The target is 2-amino-4-hydroxy-6-hydroxymethyldihydropteridine pyrophosphokinase from Spirochaetota: MENIAYFSLGSNIEPSLQYLKDGLHELSKKFTCQSISSVYKTQPVGDTDQPFFLNICAKYTTSMNDPFEVLAIINEIETKLGRIRNPLRTKGPRVIDIDILLFNTMDIKTDRLIIPHSSMFERNFVLIPLLDILDEEKKNDYKILECIARNPQLIVEKLEKIRFDR

The starting design is an 81-residue minibinder: MRELTPDEKLLIAIVNGEMATGKKEKLEEVLELAKKASKEIRDSLIKAIKGNIQLYDFLGGDYEDIKEAHEKFLEEVKKLN

Structure prediction before any mutation:
């Protein structure tokens, strides 16, 4: 069975763009990428001393029917990437945040997992990239544009496509 | 035992990411499945290939050869439609 999952990935630890790429690549080992948003430079919430984030949203498909299994994979990826930066792993910093935003049309509200993601509708650094990849029906059903207008207008700046040396 | 249909075999290959590495042997296997599948599932394959191209273009660098393999594969699959 084909299931559709939307993810948000964010990082404010250098090299943050590479951590986003690594996160997407790790997801692609388990799931099939359908589309990705542009990269956005985003103002951190609350703590003005933090660096700006880079944020991206992505749409993947999977044969996994249980979103708790998808959550477990995400947690493993986050741990793996933190461990690679710090091989001692005892107190490695979190280099990437990966959240499940939507899983098909499911509505899940448990202690371990909330889908749609509990905070996504209050976070323009999620919603603005999500607009790049979300179909029109879901945009209307979740009133995404209305949420964006109501939320705090922190900086969310689209970055142009980045070219890398070969 | 129930044998999977051509559509089911192709869909499983798509969602399990069997073509993601761009290895010739895997792409050839998926192409043979696509020849036997319905247009509906071949259209799903085309979407997945385009997603991979977008991903590997974004990843850049060491993934350029994989992106090019998917671009060539996309053209082969389109010929089936």
């Amino acid at each position: 069975m084909e299931n559709i999952a939307y993810f948000s990935l964010g990082s404010n630890i250098e090299p943050s763009l590479q951590y986003l790429k690594d996160g997407l690549h790790e997801l692609s080992k388990k799931f099939t990428c359908q589309s990705i948003s542009s990269v956005y430079k985003t103002q951190p919430v609350g703590d003005t001393d933090q660096p700006f984030f880079l944020n991206i949203c992505a749409k993947y498909t999977t044969s996994m029917n249980d979103p708790f299994e998808v959550l477990a994979i995400i947690n493993e990826i986050e741990t793996k990437l933190g461990r690679i930066r710090n091989p001692l792993r005892t107190k490695g910093p979190r280099v990437i945040d990966i959240d499940i935003l939507l899983f098909n049309t499911m509505d899940i509200k448990t202690d371990r997992l909330i889908i749609p993601h509990s905070s996504m509708f209050e976070r323009n650094f999620v919603l603005i990239p999500l607009l790049d990849i979300l179909d029109e029906e879901k945009k209307n059903d979740y009133k995404i544009l209305e949420c964006i207008a109501r939320n705090p207008q922190l900086i969310v700046e689209k970055l142009e496509k980045i070219r890398f040396d070969r | 035992m129930r044998e999977l249909t051509p559509d089911e075999k192709l869909l499983i290959a798509i969602v399990n990411g069997e073509m993601a590495t761009g290895k010739k042997e895997k792409l050839e296997e998926v192409l043979e499945l696509a020849k036997k599948a319905s247009k509906e599932i071949r259209d799903s394959l085309i979407k997945a290939i385009k997603g991979n191209i977008q991903l590997y273009d974004f990843l850049g660098g060491d993934y350029e050869d994989i992106k090019e393999a998917h671009e060539k594969f996309l053209e082969e699959v389109k010929k089936l439609n």

The site spans a target helix bearing Leu17, Lys21, Leu24, His25 and Ser28, neighboring strands that include Thr32 to Ile36, and loop residues such as Glu2 and Ser63. The binder faces it mainly with helices 1 and 3. All structures and binding effects here are computed estimates, which only experiments could confirm.

The first design changes Leu55→Phe in binder helix 3, where leucine packs against the target's Leu24 and Cys33. The predicted effect is strongly negative. No reliable pose emerges, perhaps because the ring is too bulky for this spot.

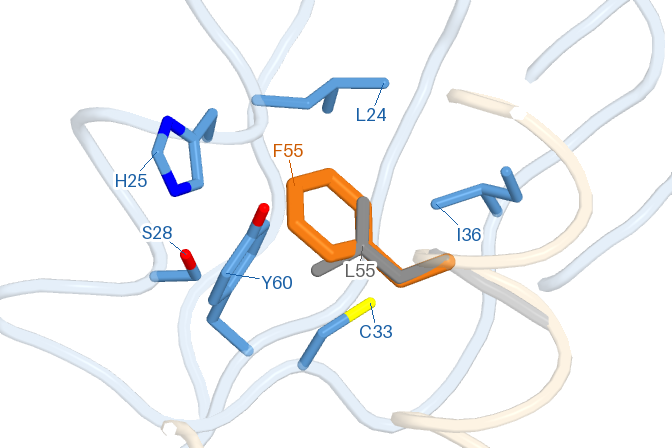
Leu55→Phe overlaid on the earlier pose, with the old side chain gray, the new one orange, and target residues, including Leu24 and Cys33, blue. The close-ups each come from a single predicted structure, whose polar contacts are dashed; the text counts only contacts that most of the models share.

Val15→Ala shortens a helix 1 residue that packs on the target's Glu2, Thr62 and Ser63 and makes a backbone hydrogen bond to Thr32. The predicted effect is negative. The pose becomes uncertain, and the smaller side chain may fill this patch less well.

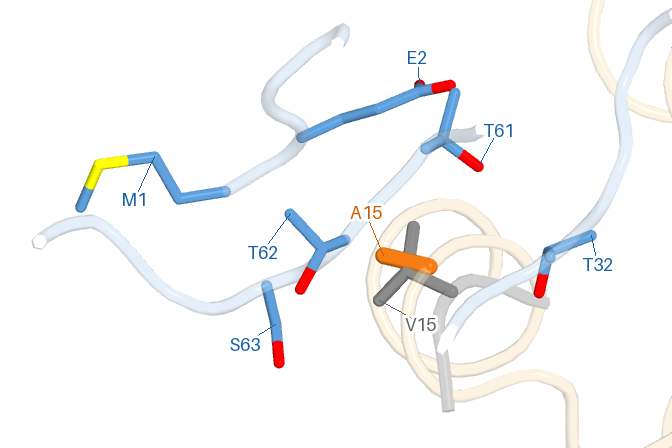
Val15→Ala beside target Glu2, Thr32, Thr62 and Ser63.

Next, Val15→Ala is paired with Tyr63→Leu in helix 4, where tyrosine packs against and hydrogen-bonds to the target's His25. The pair has a negative predicted effect, without a dependable pose. Leucine cannot make that bond, but the alanine alone could explain the loss.

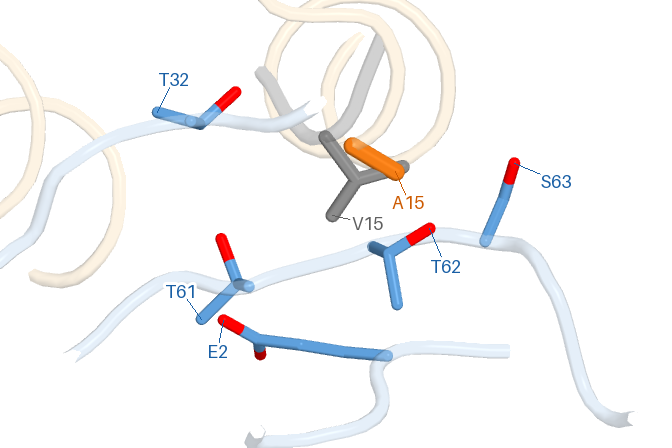
Val15→Ala overlaid on the earlier pose, near target Thr32, Thr62 and Ser63.

Asp57 in helix 3 forms a salt bridge with the target's Lys161. With Asp57→Gln, the predicted effect is negative. The binder's placement is unresolved, possibly because a neutral amide gives up the charge pairing.

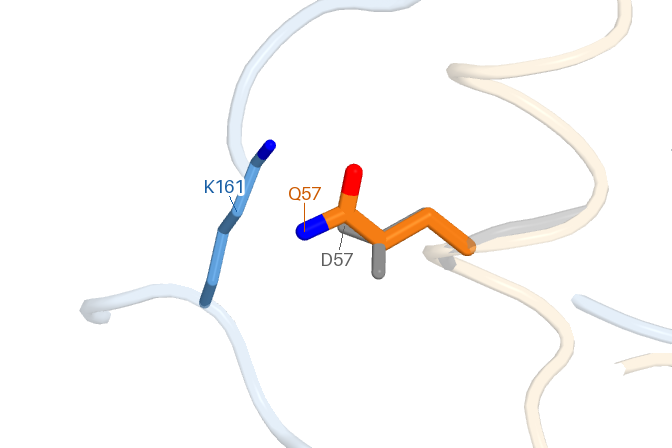
Asp57→Gln near target Lys161.

Another design combines Val15→Ala with Met19→Phe, Asn52→Gln and Lys72→Glu. Of these last three, only Asn52 reaches the target, grazing Cys33. The predicted effect is neutral, and the starting design stays. Ala15 retains the packing but not the bond to target Thr32, and binder Leu11 loses target Glu2. Meanwhile Phe19 brushes target Thr32 and Gln52 hydrogen-bonds to the backbone of target Cys33, gains that may offset the alanine's cost.

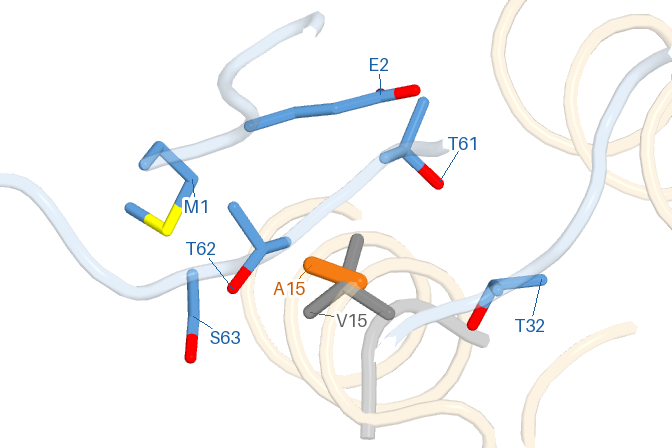
Val15→Ala with target Glu2, Thr32, Thr62 and Ser63.

Ala20→Lys alters a loop residue that skims the target's Ser28, while Asp57→Asn replaces the partner of target Lys161. Together their predicted effect is negative, and no clear pose forms. The lost charge could matter again, though the lysine may share responsibility.

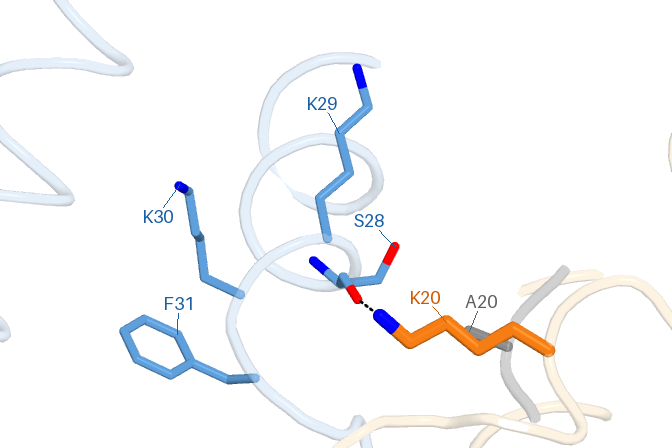
Ala20→Lys near target Ser28, Lys29 and Lys30.

His70→Phe changes a helix 4 residue with no lasting target contact. The predicted effect is positive, making this the best design so far. Phe70 also stays off the target, and hydrogen bonds from binder Asn16 to target Ser63 and binder Gly17 to target Thr32 disappear. The contacts do not explain the gain; better packing within the binder is one possibility.

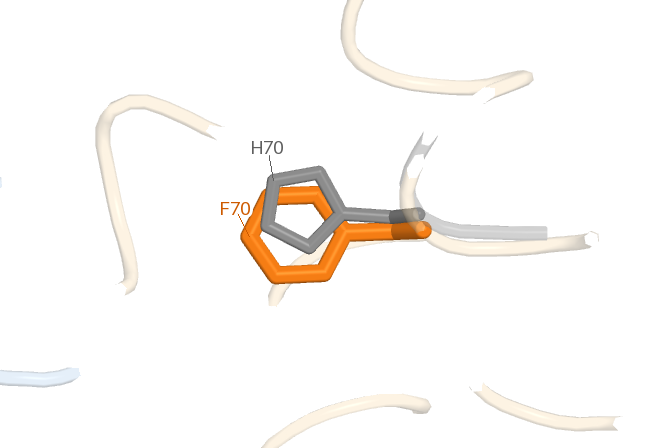
His70→Phe, with no target residue close enough to draw.

On this Phe70 background, Lys72→Glu reverses a charge in helix 4, away from the interface. The predicted effect is neutral, and the change is not kept. Glutamate makes no steady contact either, which likely explains the tolerance.

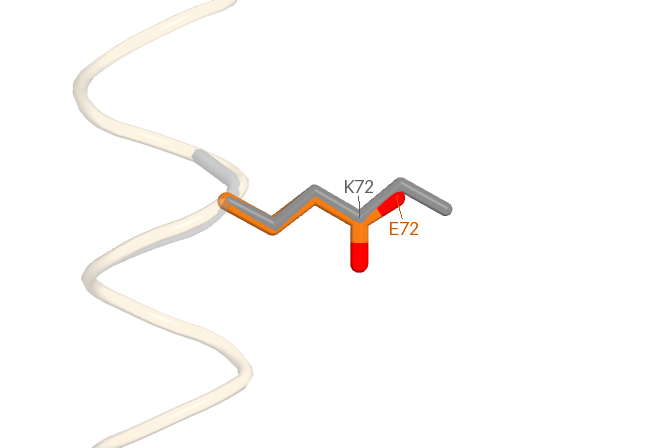
Lys72→Glu, with no target residue within drawing range.

The next design makes Pro6→Glu, Ala20→Asn, Lys24→Glu and Ser44→Met. Among the old residues, only Ala20 meets the target, lightly, at Ser28. The predicted effect is strongly positive, and all four changes enter the best design so far. Asn20 hydrogen-bonds to the target backbone at Ser28 and Phe31, and both bonds to and packs on Thr32. Met44 packs on target Glu2 as binder Leu11 and Val15 release it; the new glutamates make no steady contact. An amide can both donate and accept hydrogen bonds, so Asn20 is a plausible contributor, but no change is isolated.

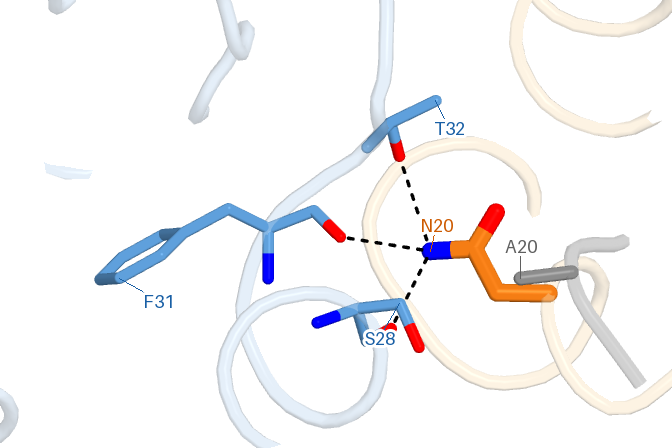
Ala20→Asn beside target Ser28, Phe31 and Thr32.

Asn52→His and Tyr56→Lys alter the interface rim in helix 3, where Asn52 grazes target Thr32 and Cys33, and Tyr56 grazes target His25 and Ser28. Their predicted effect is negative and large, leaving no trustworthy pose. Such light contacts explain little, and either change could be responsible.

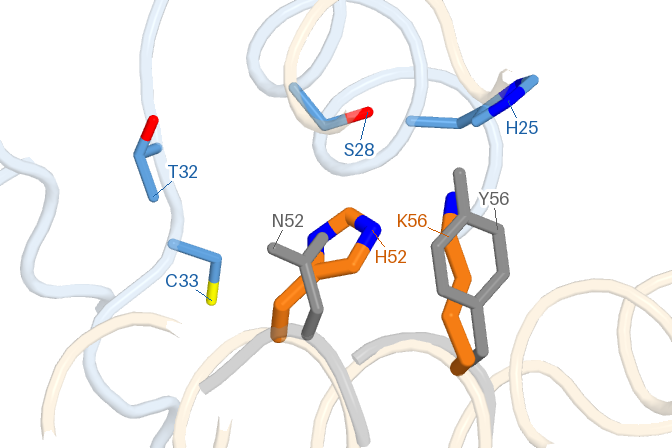
Asn52→His and Tyr56→Lys overlaid on the earlier pose, near target His25, Ser28, Thr32 and Cys33.

Tyr63→Asp replaces the ring that rests on and hydrogen-bonds to the target's His25. Here the predicted effect is strongly negative. Asp63 makes no steady contact, and new packing between binder Ile12 and target Met1 does not compensate. Aspartate probably lacks the reach and broad surface that suit the histidine.

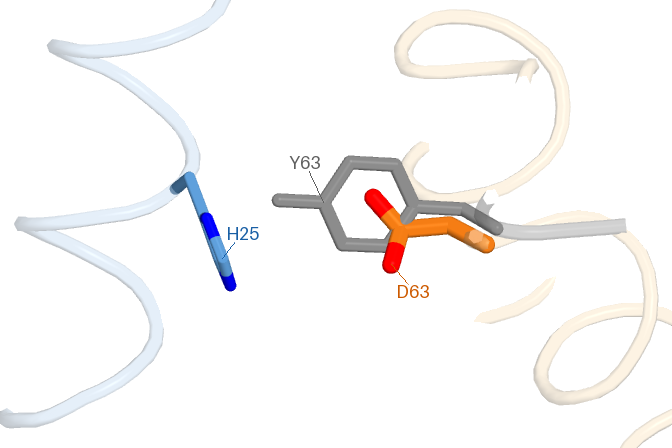
Tyr63→Asp near target His25.

Leu55→Phe returns, now in the best design so far, where leucine still packs on target Leu24 and Cys33. Once more the predicted effect is strongly negative and the pose unreliable. The same result in two backgrounds suggests a size or shape limit.

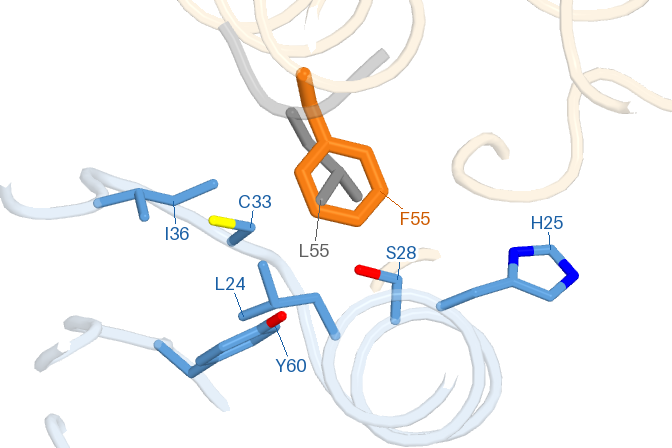
Leu55→Phe among target Leu24, His25, Cys33 and Ile36.

Asn20→Gly removes the side chain lying against target Ser28, Phe31 and Thr32, and Tyr56→Ile replaces the ring skimming target His25 and Ser28. A large negative effect is predicted, with no settled pose. Glycine offers no side-chain hydrogen bonds and may loosen the loop, although the isoleucine could also contribute.

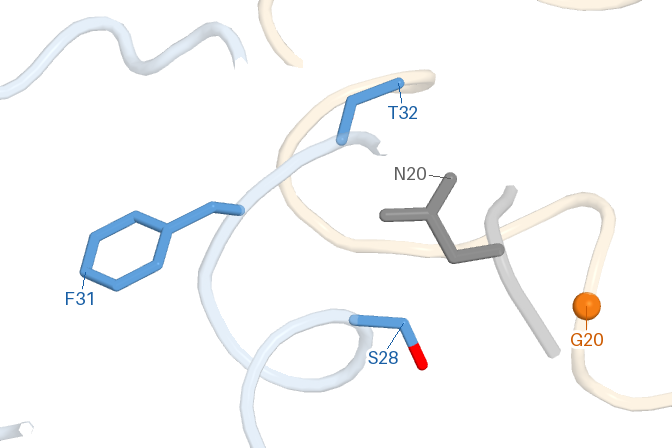
Asn20→Gly overlaid on the earlier pose, beside target Ser28, Phe31 and Thr32.

Lys47 in helix 3 only brushes the target's Gln34. For Lys47→Leu, the predicted effect is negative. Leucine brushes the same residue; binder Val15 gains packing on target Glu2 and Thr62, and binder Asn16 bonds to target Ser63. However, binder Asn20 loses its bond to target Thr32, which may outweigh those gains.

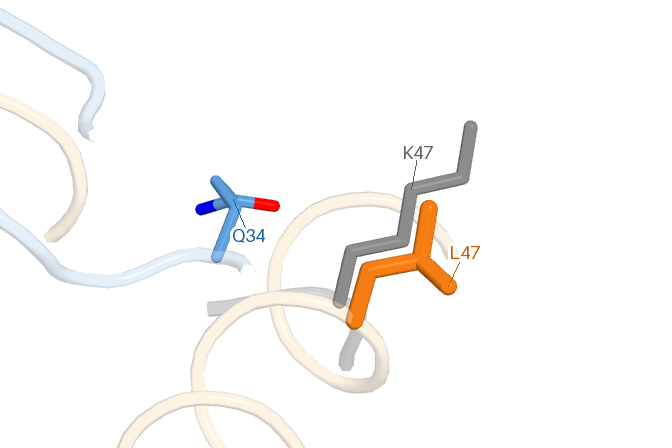
Lys47→Leu next to target Gln34.

Asn20→Gln, Gly51→Lys, Tyr56→Asn and Tyr63→Asn arrive together. They alter the loop's bonds around target Thr32, a glycine grazing target Cys33 and Gln34, and both tyrosines near target His25. The combined predicted effect is strongly negative, and the pose is undetermined. Crowding at position 51 or loss of the rings could contribute, but the causes cannot be separated.

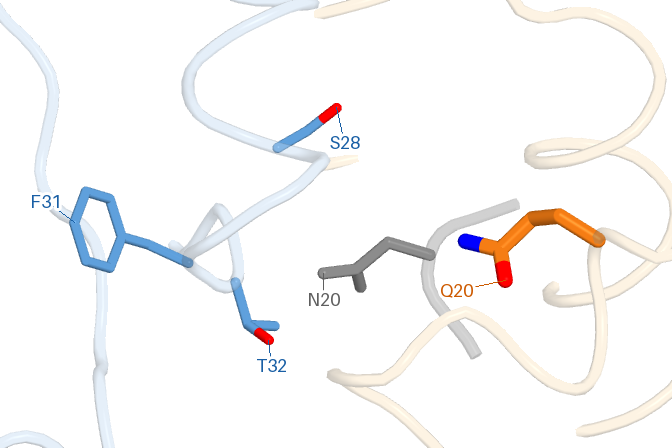
Asn20→Gln overlaid on the earlier pose, near target Ser28, Phe31 and Thr32.

Phe58→Gln replaces a helix 3 ring nestled among the target's Leu17, Lys21, Leu24, Ile36, Val39 and Ile56. It comes with Gly60→Ser, in a loop with no steady target contact. The predicted effect proves strongly negative, with no credible pose. A polar amide should suit that largely hydrophobic pocket poorly, though serine might also disturb the loop.

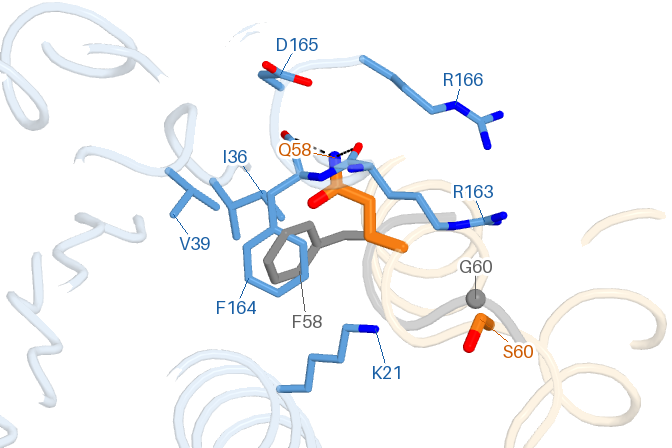
Phe58→Gln and Gly60→Ser, with target residues including Lys21, Ile36, Val39 and Phe164.

Ile12→Lys changes a helix 1 residue in faint contact with target Glu2, and Ile66→Val trims a helix 4 residue that stays off the target. Their predicted effect is positive, and both join the best design so far. Neither new residue makes steady contact, but binder Val15 regains its packing on target Glu2. Lysine might attract that glutamate at a distance, though no salt bridge appears and the cause is uncertain.

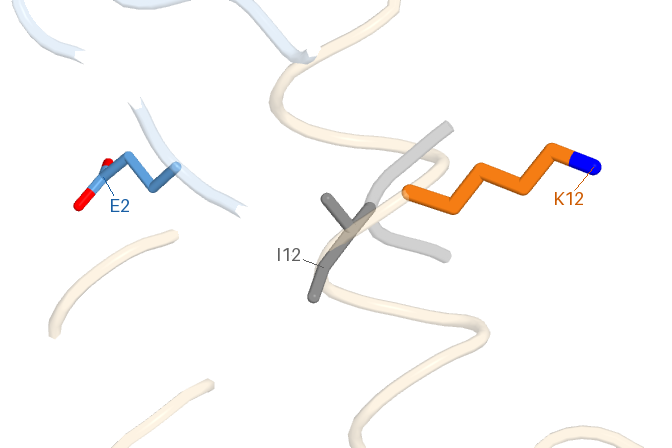
Ile12→Lys near target Glu2.

A further design makes Gly51→Ile, Tyr56→Arg, Asp57→Arg and Lys67→Arg. Gly51 skims target Cys33 and Gln34, and Tyr56 skims target His25 and Ser28. Lys67 has no steady contact, nor by now does Asp57. The predicted effect is strongly negative, and no convincing pose remains. Bulk at position 51 or added positive charge beside a lysine-bearing site may be responsible.

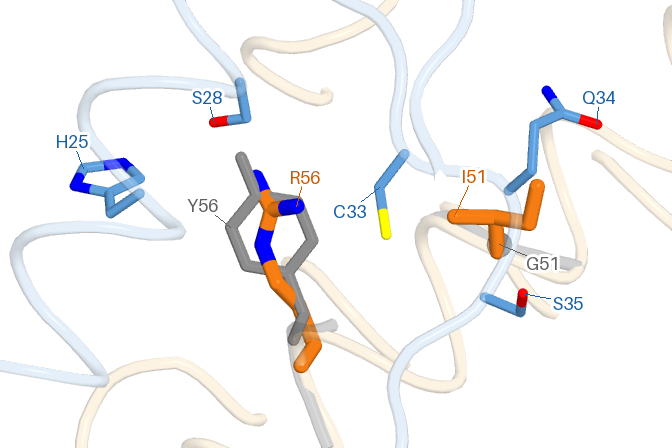
Gly51→Ile and Tyr56→Arg overlaid on the earlier pose, near target His25, Ser28, Cys33 and Gln34.

The best design overall carries Pro6→Glu, Ile12→Lys, Ala20→Asn, Lys24→Glu, Ser44→Met, Ile66→Val and His70→Phe. It has a confidently modelled interface and is predicted to bind far better than the start: MRELTEDEKLLKAIVNGEMNTGKEEKLEEVLELAKKASKEIRDMLIKAIKGNIQLYDFLGGDYEDVKEAFEKFLEEVKKLN

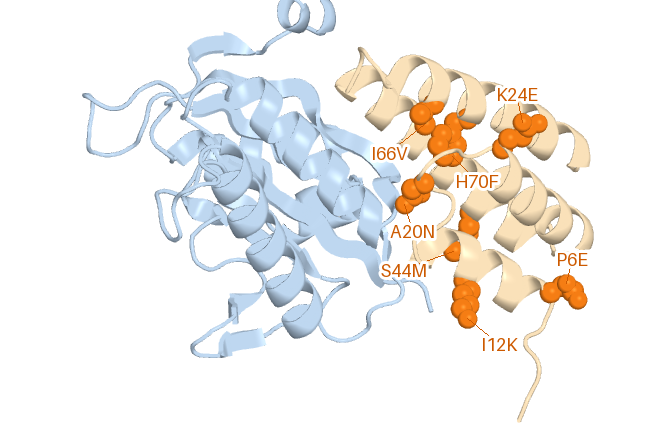
The final complex, with the target pale blue, the binder pale orange, and side chains that differ from the start as orange spheres.

The predictions favor a hydrophobic center on binder helix 3: an aromatic Phe58 in the target pocket around Leu24 and Ile36, leucine at 55 against target Leu24 and Cys33, and Leu59 against target Lys21 and His25. Beside it, binder Tyr63 supplies a ring and a hydrogen bond for target His25. Binder Asn20 and Gln54 offer amides to exposed target backbone, and the backbone of binder Ile14 bonds to target Thr32. Nonpolar Val15 and Met44 on the binder cover the target's Glu2 patch.

Among single changes, the predictions disfavor phenylalanine at binder position 55, aspartate at 63, alanine at 15, leucine at 47 and, in the starting design, glutamine at 57. Replacing Asn20, Gly51, Tyr56 or Phe58 also looks risky, though that evidence comes only from combined changes. Positions off the interface deserve attention too, since phenylalanine at 70 improves predicted binding without steady target contact.